Substitutions in a nanobody directed at a phage ABA sandwich domain-containing protein

A leucine set among the polar residues of a loop marks the site on the target, a phage ABA sandwich domain-containing protein. The site also takes in the N-terminal segment, part of a helix and several strand residues. All structures and changes in binding described here are predicted by computation, not measured.

Target sequence: MTEELVTLETAKLLKEKGFNERKYLIDVSTLNHCYKYLSVPPQSVAQKWLRETKNIHICVYNCACGYGYEISKADNGTHITSSVYEGPNDGGKWDVYEDALEAGLQEALKLI

Starting nanobody: QVQLVESGGGLVQAGGSLRLSCAASGRTSHILVMGWYRQAPGKQRELVAAINFFDGTDYGDFVKGRFTISRGNAKNTVYLQMNSLSVEDTAVYYCAALDLPSLLESGGENFKFAYWGQGTQVTVSS

Backbone model:
């Protein structure tokens, strides 16, 4: 069993928002010996970073239509947004837990 | 797992043009690079063109500016525009991809494409 890494697009957003963990650096240049490095952490590490450094808590929930997410303030639980606002129905849009978490991560990164 | 499907091959006269397409499906969110290789009968497979996640490109020496690799906007599709074709370009053209999980399994030192399409025949007549 392997940990799910954030997508390459989420990794770009993380970098833009100040995520700078050297442990997860990957050489993504692959061509022309142009060394470009991108930090591609597990989803859980991105979640923790948002919670601890940006006061953003992401919760994945299960419901009749699939998994969804909620975003709140980490220090007091104040609701910020959720997949419910993106429609339809109960906000459960994803059949796979990690897909909902990925969407939550990307939305959270846009808020900061 | 990533699946690659090529299209656009066929018969063309020397001096002509063809455009190849390759669509990636499956687990495409970690694709680092996609590219084209070719293999003529009795020859080794050789790099034609490649494009990475940051739109950096690389071409085989024999291309000499005749071919251009590009990426579709919102899709995991790459194109190979082939101009000024000659009989020497006759080969089976394969789409290939490398994703992050496969790179990590190899230890990151030996760059090798991990996924390959079935190939599309390009035949250039004189």
């Amino acid at each position: 069993m392997t940990e799910e890494l954030v997508t390459l697009e989420t990794a770009k957003l993380l970098k833009e928002k100040g995520f700078n963990e050297r442990k997860y650096l990957i050489d993504v240049s692959t061509l022309n010996h142009c060394y470009k490095y991108l930090s591609v952490p597990p989803q859980s590490v991105a979640q923790k970073w948002l919670r601890e450094t940006k006061n953003i808590h992401i919760c994945v929930y299960n419901c009749a239509c699939g998994y969804g997410y909620e975003i709140s303030k980490a220090d007091n639980g104040t609701h910020i947004t959720s997949s419910v606002y993106e429609g339809p129905n109960d906000g459960g849009k994803w059949d796979v837990y990690e897909d909902a978490l990925e969407a939550g991560l990307q939305e959270a990164l846009k808020l900061i | 797992q990533v699946q690659l499907v090529e299209s656009g091959g066929g018969l063309v006269q020397a001096g002509g043009s063809l455009r190849l397409s390759c669509a990636a499906s499956g687990r495409t969110s970690h694709i680092l690079v996609m590219g084209w290789y070719r293999q003529a009968p009795g020859k080794q497979r050789e790099l034609v063109a490649a494009i990475n996640f940051f739109d950096g490109t690389d071409y085989g020496d024999f291309v000499k500016g005749r071919f251009t690799i590009s990426r579709g906007n919102a899709k995991n599709t790459v194109y190979l525009q082939m101009n000024s074709l000659s009989v020497e370009d006759t080969a089976v053209y394969y789409c290939a991809a490398l994703d992050l999980p496969s790179l990590l399994e190899s230890g990151g030192e030996n760059f090798k494409f991990a996924y390959w399409g079935q190939g599309t025949q390009v035949t250039v007549s004189s």

Numbering is sequential along each chain, not by an antibody scheme. Substituted residues belong to the binder, and the residues they contact to the target.

The first mutant changes serine 29 to alanine and valine 33 to leucine in CDR1, and phenylalanine 111 to lysine in CDR3. Originally, Ser29 meets Thr7 and Leu8, Val33 grazes Thr30, and Phe111 rests on Leu31. Against the starting design, the mutant likely wins on binding, and it becomes the working design. The CDR1 contacts change little, while Lys111 forms a salt bridge with Asp27 and hydrogen bonds with target Ser29. These polar pairings may help, but no substitution is isolated.

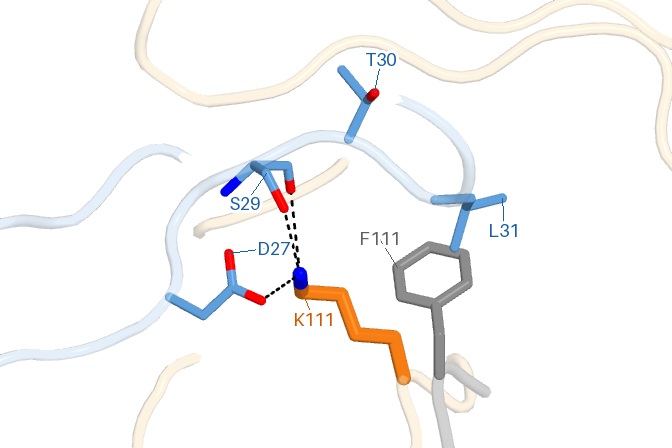
Phenylalanine 111 (gray) to lysine (orange), with target Asp27, Ser29 and Leu31 in blue. Only one of the repeated predictions is pictured each time, with dashes for its possible hydrogen bonds; some don't hold up in repeat predictions, and the text doesn't count them.

The next mutant changes alanine 29 to serine, phenylalanine 53 to valine and lysine 111 to leucine. Ala29 lies on Thr7, Phe53 of CDR2 on helical Leu8 and Glu9, and Lys111 on Asp27. The predicted result is poorer binding. Binder Ser29 keeps the same contacts, Val53 meets Val28 and Lys12, and Leu111 moves to Leu31. Reduced cover of the helix may contribute.

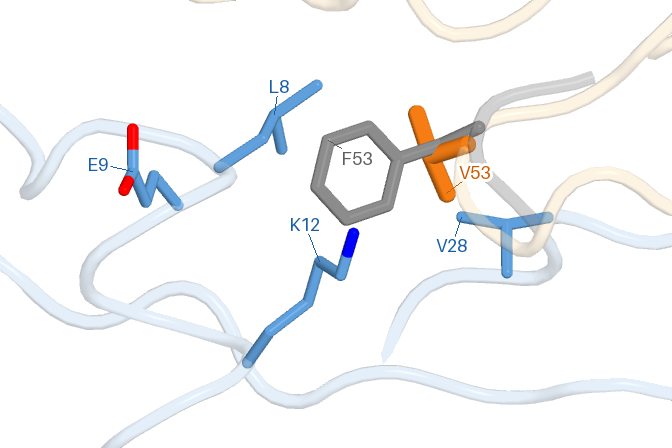
Phenylalanine 53 to valine, with target Leu8, Glu9, Lys12 and Val28.

Three CDR2 substitutions follow: asparagine 52 to serine, phenylalanine 54 to serine and aspartate 58 to arginine. Asn52 and Asp58 hydrogen-bond to the target loop spanning Val28 to Asn32, while Phe54 covers Val28, Lys36 and Leu38. In the model, the combination appears to compromise binding severely. The binder shifts, Ser52 and Ser54 reach Leu31 and Asn32 respectively, and Arg58 finds no lasting partner. Removing the ring plausibly costs CDR2 a hydrophobic anchor.

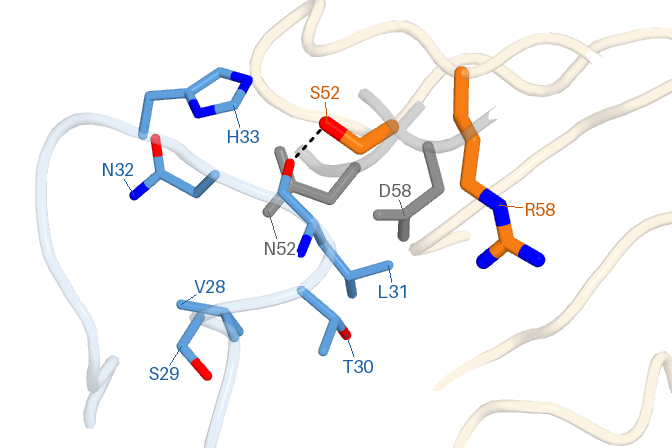
Aspartate 58 to arginine and asparagine 52 to serine, with target Val28 through His33.

Another mutant combines alanine 29 to serine, phenylalanine 54 to leucine and lysine 111 to leucine, at the contacts with Thr7, the Val28 patch and Asp27 respectively. Compared with the working design, it ranks far lower for predicted binding. Position 29 holds its contacts and Leu111 turns to Leu31. Leu54 touches Lys12 and Lys36 but leaves Val28 and Leu38 to binder Phe53, suggesting that a branched chain replaces the flat ring poorly.

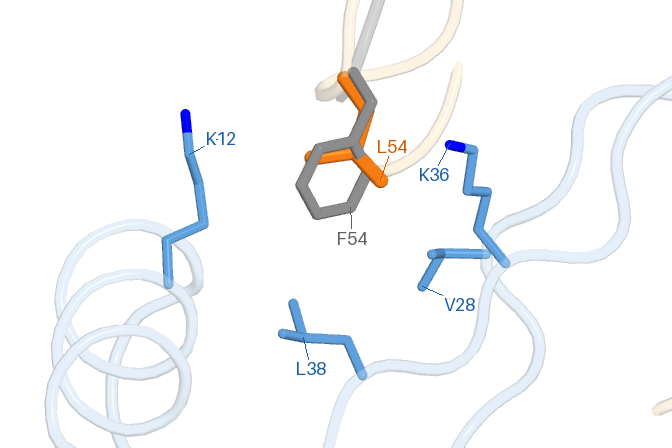
Phenylalanine 54 to leucine, with target Lys12, Val28, Lys36 and Leu38.

Next come arginine 27 to asparagine, histidine 30 to methionine and aspartate 58 to serine. In CDR1, Arg27 pairs with Glu4 and Asp99, and His30 hydrogen-bonds to the Leu5 and Val6 backbone; Asp58 holds the Leu31 loop. Modelled binding is lower. Asn27 disengages, Met30 retains only Thr7, and Ser58 merely brushes the loop. The combined loss of polar contacts is a likely cause.

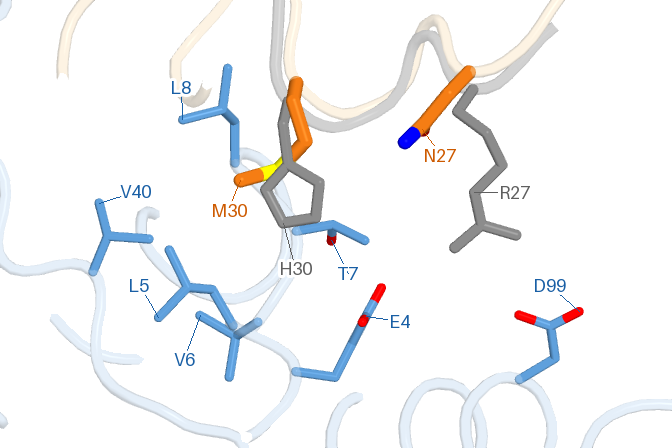
Histidine 30 to methionine and arginine 27 to asparagine, with target Glu4 through Leu8 and Asp99.

A single substitution, histidine 30 to tryptophan, replaces the ring lying against Val6 and Thr7. It likely beats the working design on predicted binding and is carried forward. Trp30 keeps that packing and the hydrogen bond to the Val6 backbone, and also reaches Glu4. The indole probably covers more of the N-terminal segment while still offering a hydrogen-bond donor.

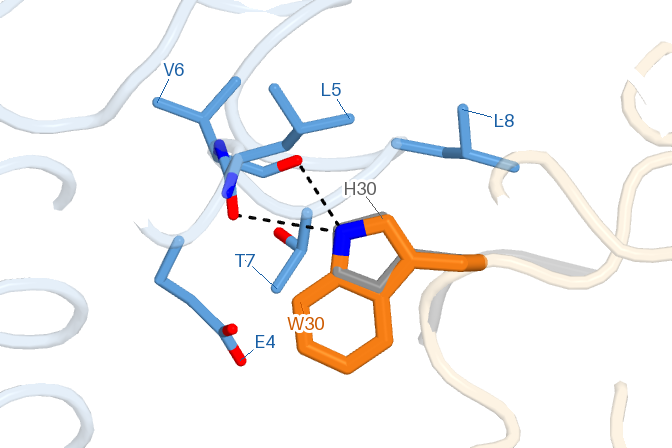
Histidine 30 to tryptophan, with target Glu4 through Leu8.

Phenylalanine 54 to lysine puts a charge where the ring meets Val28, Lys36 and Leu38. The computed outcome is poorer binding. Lys54 leaves the patch and lies near target Lys15, so lost packing and charge repulsion may both count.

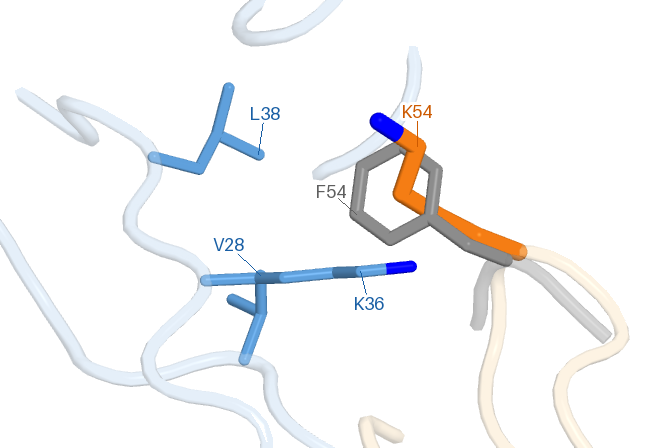
Phenylalanine 54 to lysine, with target Val28, Lys36 and Leu38.

The following mutant changes leucine 32 to histidine, leucine 33 to isoleucine and, in CDR3, leucine 104 to aspartate. Leu32 spans Leu8 and Val28, Leu33 touches Leu31, and Leu104 touches Ile26. The calculation suggests greatly weakened binding. Ile33 keeps its contact, but His32 loses Leu8 and Asp104 lets go of Ile26. Polar side chains probably suit these aliphatic partners badly.

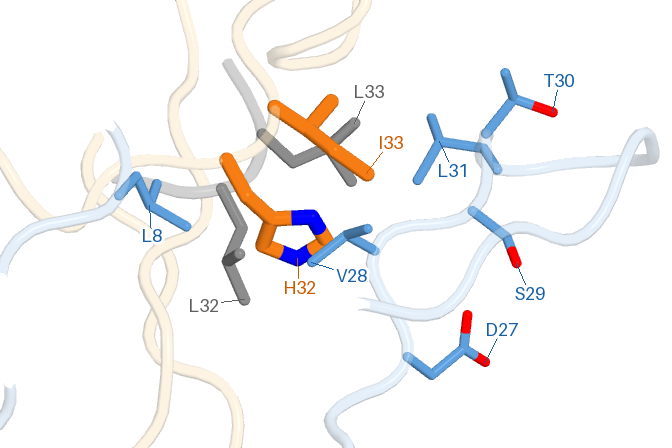
Leucine 32 to histidine and leucine 33 to isoleucine, with target Leu8, Val28 and Leu31.

Threonine 57 to asparagine is then joined by aspartate 58 to methionine and leucine 104 to tryptophan. Thr57 skims Thr30 and His33, Asp58 hydrogen-bonds along that stretch, and Leu104 rests on Ile26. This mutant ranks below the working design for predicted binding. Asn57 stays peripheral, Met58 lies on the loop without hydrogen bonds, and Trp104 has no stable contact. Either the lost bonds or the lost Ile26 packing could be responsible.

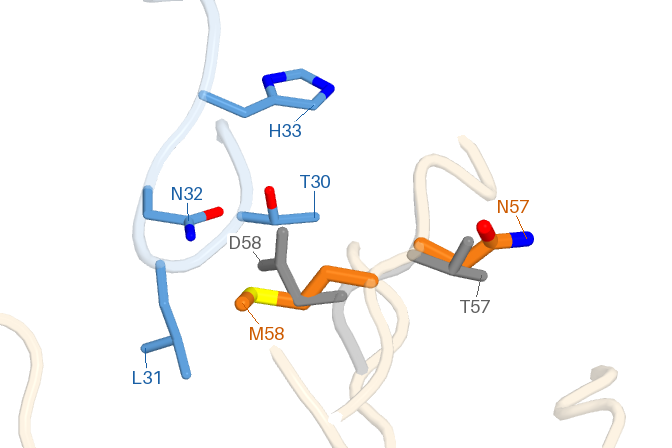
Aspartate 58 to methionine and threonine 57 to asparagine, with target Thr30 through His33.

Lysine 111 to glutamine neutralizes the residue that pairs with Asp27 and bonds to the backbone of target Ser29. Expected binding is about steady, and the working design keeps lysine. Gln111 only grazes Thr30, which suggests that the salt bridge adds little net benefit, perhaps because water competes for both charges.

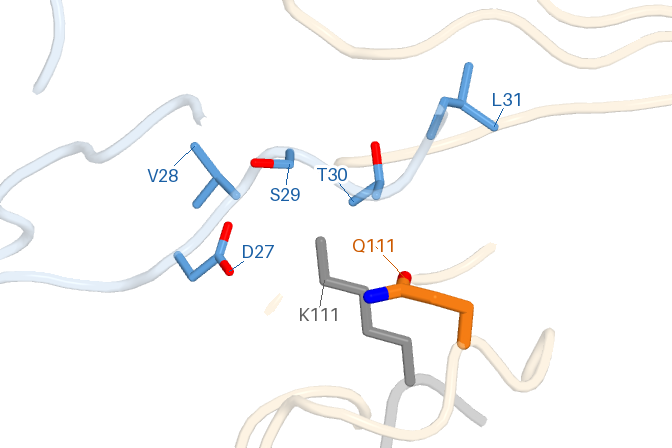
Lysine 111 to glutamine, with target Asp27, Ser29 and Thr30.

A further mutant carries asparagine 52 to leucine, threonine 57 to histidine and lysine 111 to leucine. Beforehand, Asn52 bonds to the Val28 backbone, Thr57 skims the loop, and Lys111 pairs with Asp27. The mutant likely loses to the working design on modelled binding. Leu52 meets Val28 and Tyr35, His57 sits free, and Leu111 lies on Thr30 and Leu31. Binder Phe54 loses Val28, so Leu52 may crowd its neighbor as well as forfeit a hydrogen bond.

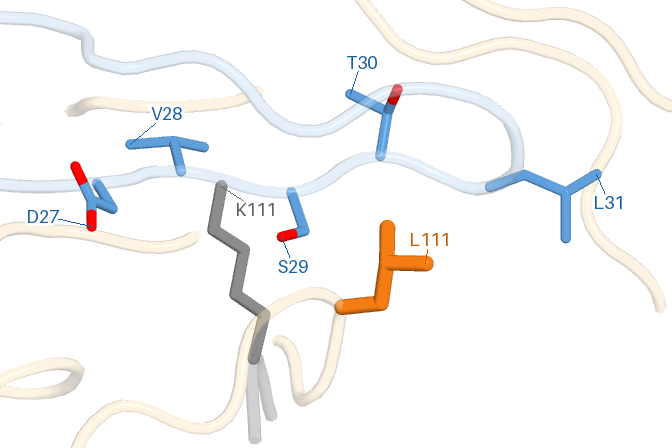
Lysine 111 to leucine, with target Asp27 through Leu31.

Next are asparagine 52 to histidine, phenylalanine 54 to tryptophan and leucine 104 to isoleucine, at the contacts with the Val28 backbone, the Val28 patch and Ile26. The prediction is essentially unaffected binding, and the substitutions are not kept. His52 gives up the backbone hydrogen bond, but Trp54 makes one there while covering Val28, Thr30 and Lys36, and Ile104 retains Ile26. The new aromatic ring may compensate for its neighbor.

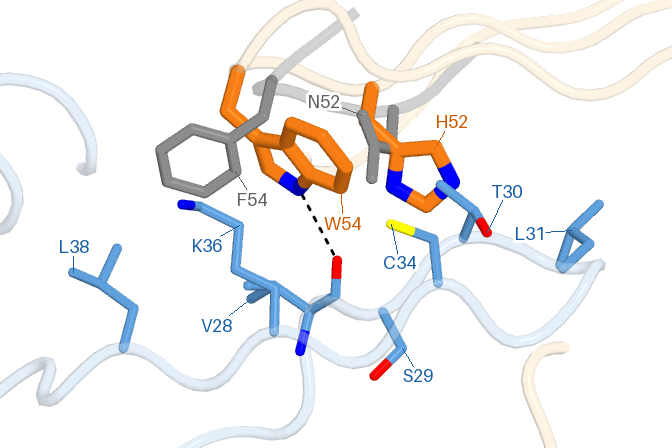
Phenylalanine 54 to tryptophan and asparagine 52 to histidine, with target Val28, Thr30 and Lys36.

Tryptophan 30 to histidine accompanies phenylalanine 54 to leucine and lysine 111 to leucine. The outgoing residues engage the N-terminal segment, the Val28 patch and Asp27. By computation, this set appears to impair binding sharply. His30 does not reach Glu4, Leu54 moves to Lys12 and Tyr35, and Leu111 touches Thr30. Binder Asn52 also loses its hold on the loop, so CDR1 and CDR2 probably weaken together.

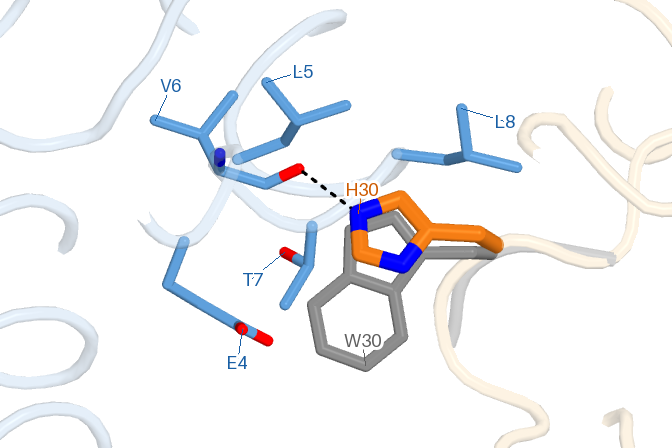
Tryptophan 30 to histidine, with target Glu4 through Leu8.

Phenylalanine 54 to alanine leaves a methyl group in place of the ring on Val28, Lys36 and Leu38. Beside the working design, the mutant ranks lower for computed binding. Ala54 makes no persistent contact, and binder Phe53 leaves Glu9 for Val28 and Leu38. Since no charge is introduced, the missing ring itself seems to matter.

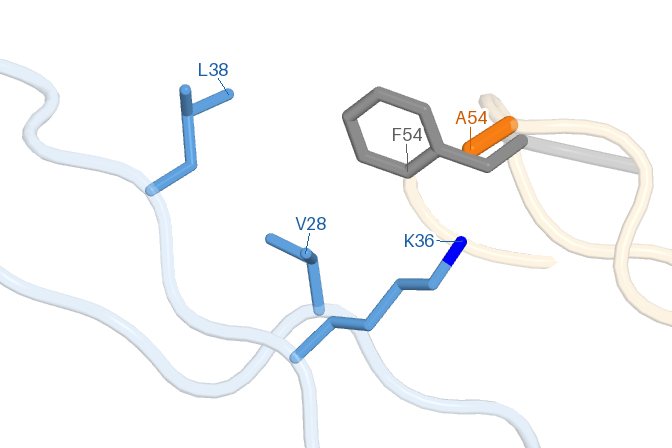
Phenylalanine 54 to alanine, with target Val28, Lys36 and Leu38.

Aspartate 58 to arginine, now alone, reverses the charge of a residue hydrogen-bonded from Thr30 through His33. Predicted binding holds roughly level, and aspartate stays. Arg58 merely rests on Leu31, and the contacts do not explain why losing those bonds costs so little. The earlier large decline with Arg58 therefore probably involves the accompanying serines.

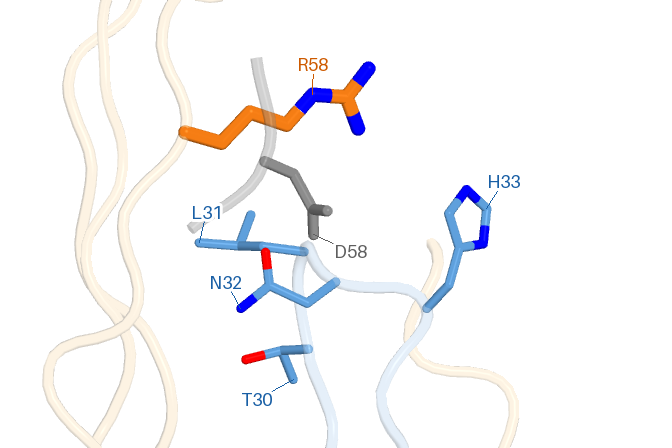
Aspartate 58 to arginine, with target Thr30 through His33.

Another mutant changes isoleucine 31 to leucine, phenylalanine 54 to leucine and leucine 100 to tryptophan. Ile31 scarcely reaches Leu8, Phe54 covers the Val28 patch, and Leu100 of CDR3 sits among Leu5, Ile26 and Val40. The predicted result is much poorer binding. No reliable arrangement of the complex emerges, so new contacts cannot be assigned. Tryptophan may be too bulky at position 100, compounding the loss of Phe54.

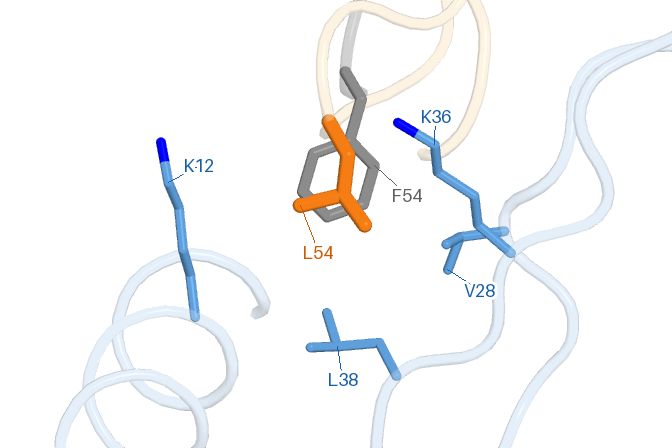
Phenylalanine 54 to leucine, with target Lys12, Val28, Lys36 and Leu38.

Alanine 29 to glycine is combined with asparagine 52 to aspartate and leucine 103 to tyrosine. Ala29 touches Thr7 and bonds to Leu8, Asn52 bonds to Val28, and Leu103 of CDR3 brushes Ile26 and Asp27. Modelled binding is higher, and all three enter the working design. Gly29 keeps only the backbone bond, Asp52 bonds to the Thr30 backbone and forms a salt bridge with Lys36, and Tyr103 settles on Ile26. Both charge pairing and added packing may contribute.

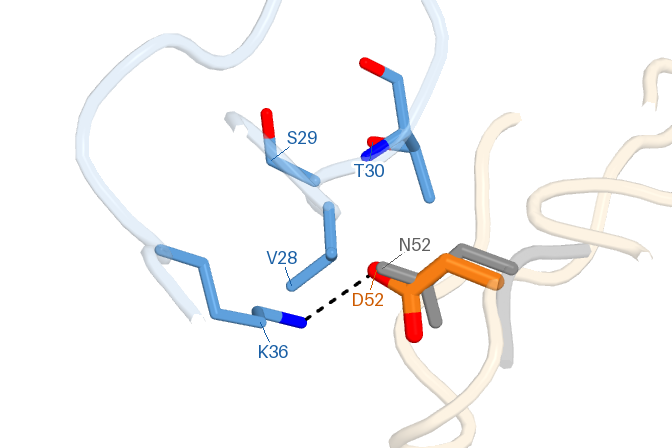
Asparagine 52 to aspartate, with target Val28, Ser29, Thr30 and Lys36.

Tryptophan 30 to lysine comes with leucine 32 to methionine and aspartate 52 to isoleucine. Trp30 lies along Glu4 to Thr7, Leu32 spans Leu8 and Val28, and Asp52 pairs with Lys36. Against the working design, the mutant likely loses on predicted binding. Lys30 takes over the Glu4 salt bridge from binder Arg27 but leaves Val6 and Thr7, Met32 misses Leu8, and Ile52 packs without polar bonds. An exchanged salt bridge probably cannot repay these losses.

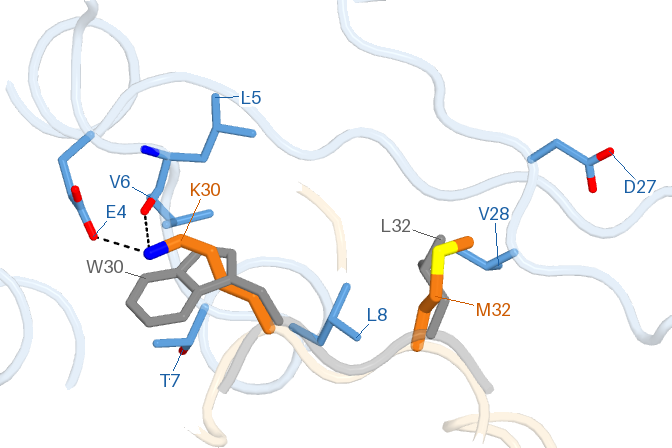
Tryptophan 30 to lysine and leucine 32 to methionine, with target Glu4 through Leu8 and Val28.

The best design overall carries Gly29, Trp30, Leu33, Asp52, Tyr103 and Lys111. Its predicted binding is far better than that of the starting nanobody, and its interface is modelled with confidence.

Final sequence: QVQLVESGGGLVQAGGSLRLSCAASGRTGWILLMGWYRQAPGKQRELVAAIDFFDGTDYGDFVKGRFTISRGNAKNTVYLQMNSLSVEDTAVYYCAALDLPSYLESGGENKKFAYWGQGTQVTVSS

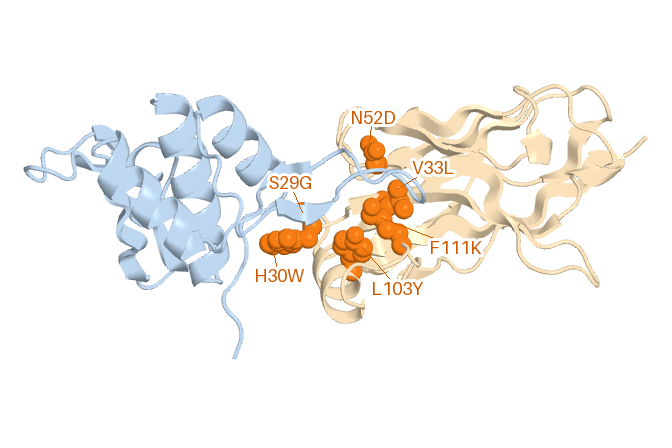
The final complex, with the target pale blue, the binder pale orange and side chains differing from the start as orange spheres.

For this target, the predictions favor two aromatic anchors on the binder, each supported by single substitutions: tryptophan at position 30 along the N-terminal segment, and phenylalanine, or possibly tryptophan, at 54 over Val28 and Lys36. With less certainty, combined substitutions favor Phe53 against the helix, leucines at 32 and 100 on the aliphatic surface, Tyr103 and an aliphatic residue at 104 near Ile26, and aspartate at 52 facing Lys36. Binder Arg27 adds a salt bridge to Glu4, and position 29 bonds to Leu8 through its backbone with each small residue tried. Binder Asp58 and Lys111 make polar contacts, yet each tolerates the one polar replacement tested alone. The predictions disfavor nonaromatic residues at 54, and mutants that include polar groups at 32 and 104, aliphatic chains at 52 or 111, or a bulky ring at 100.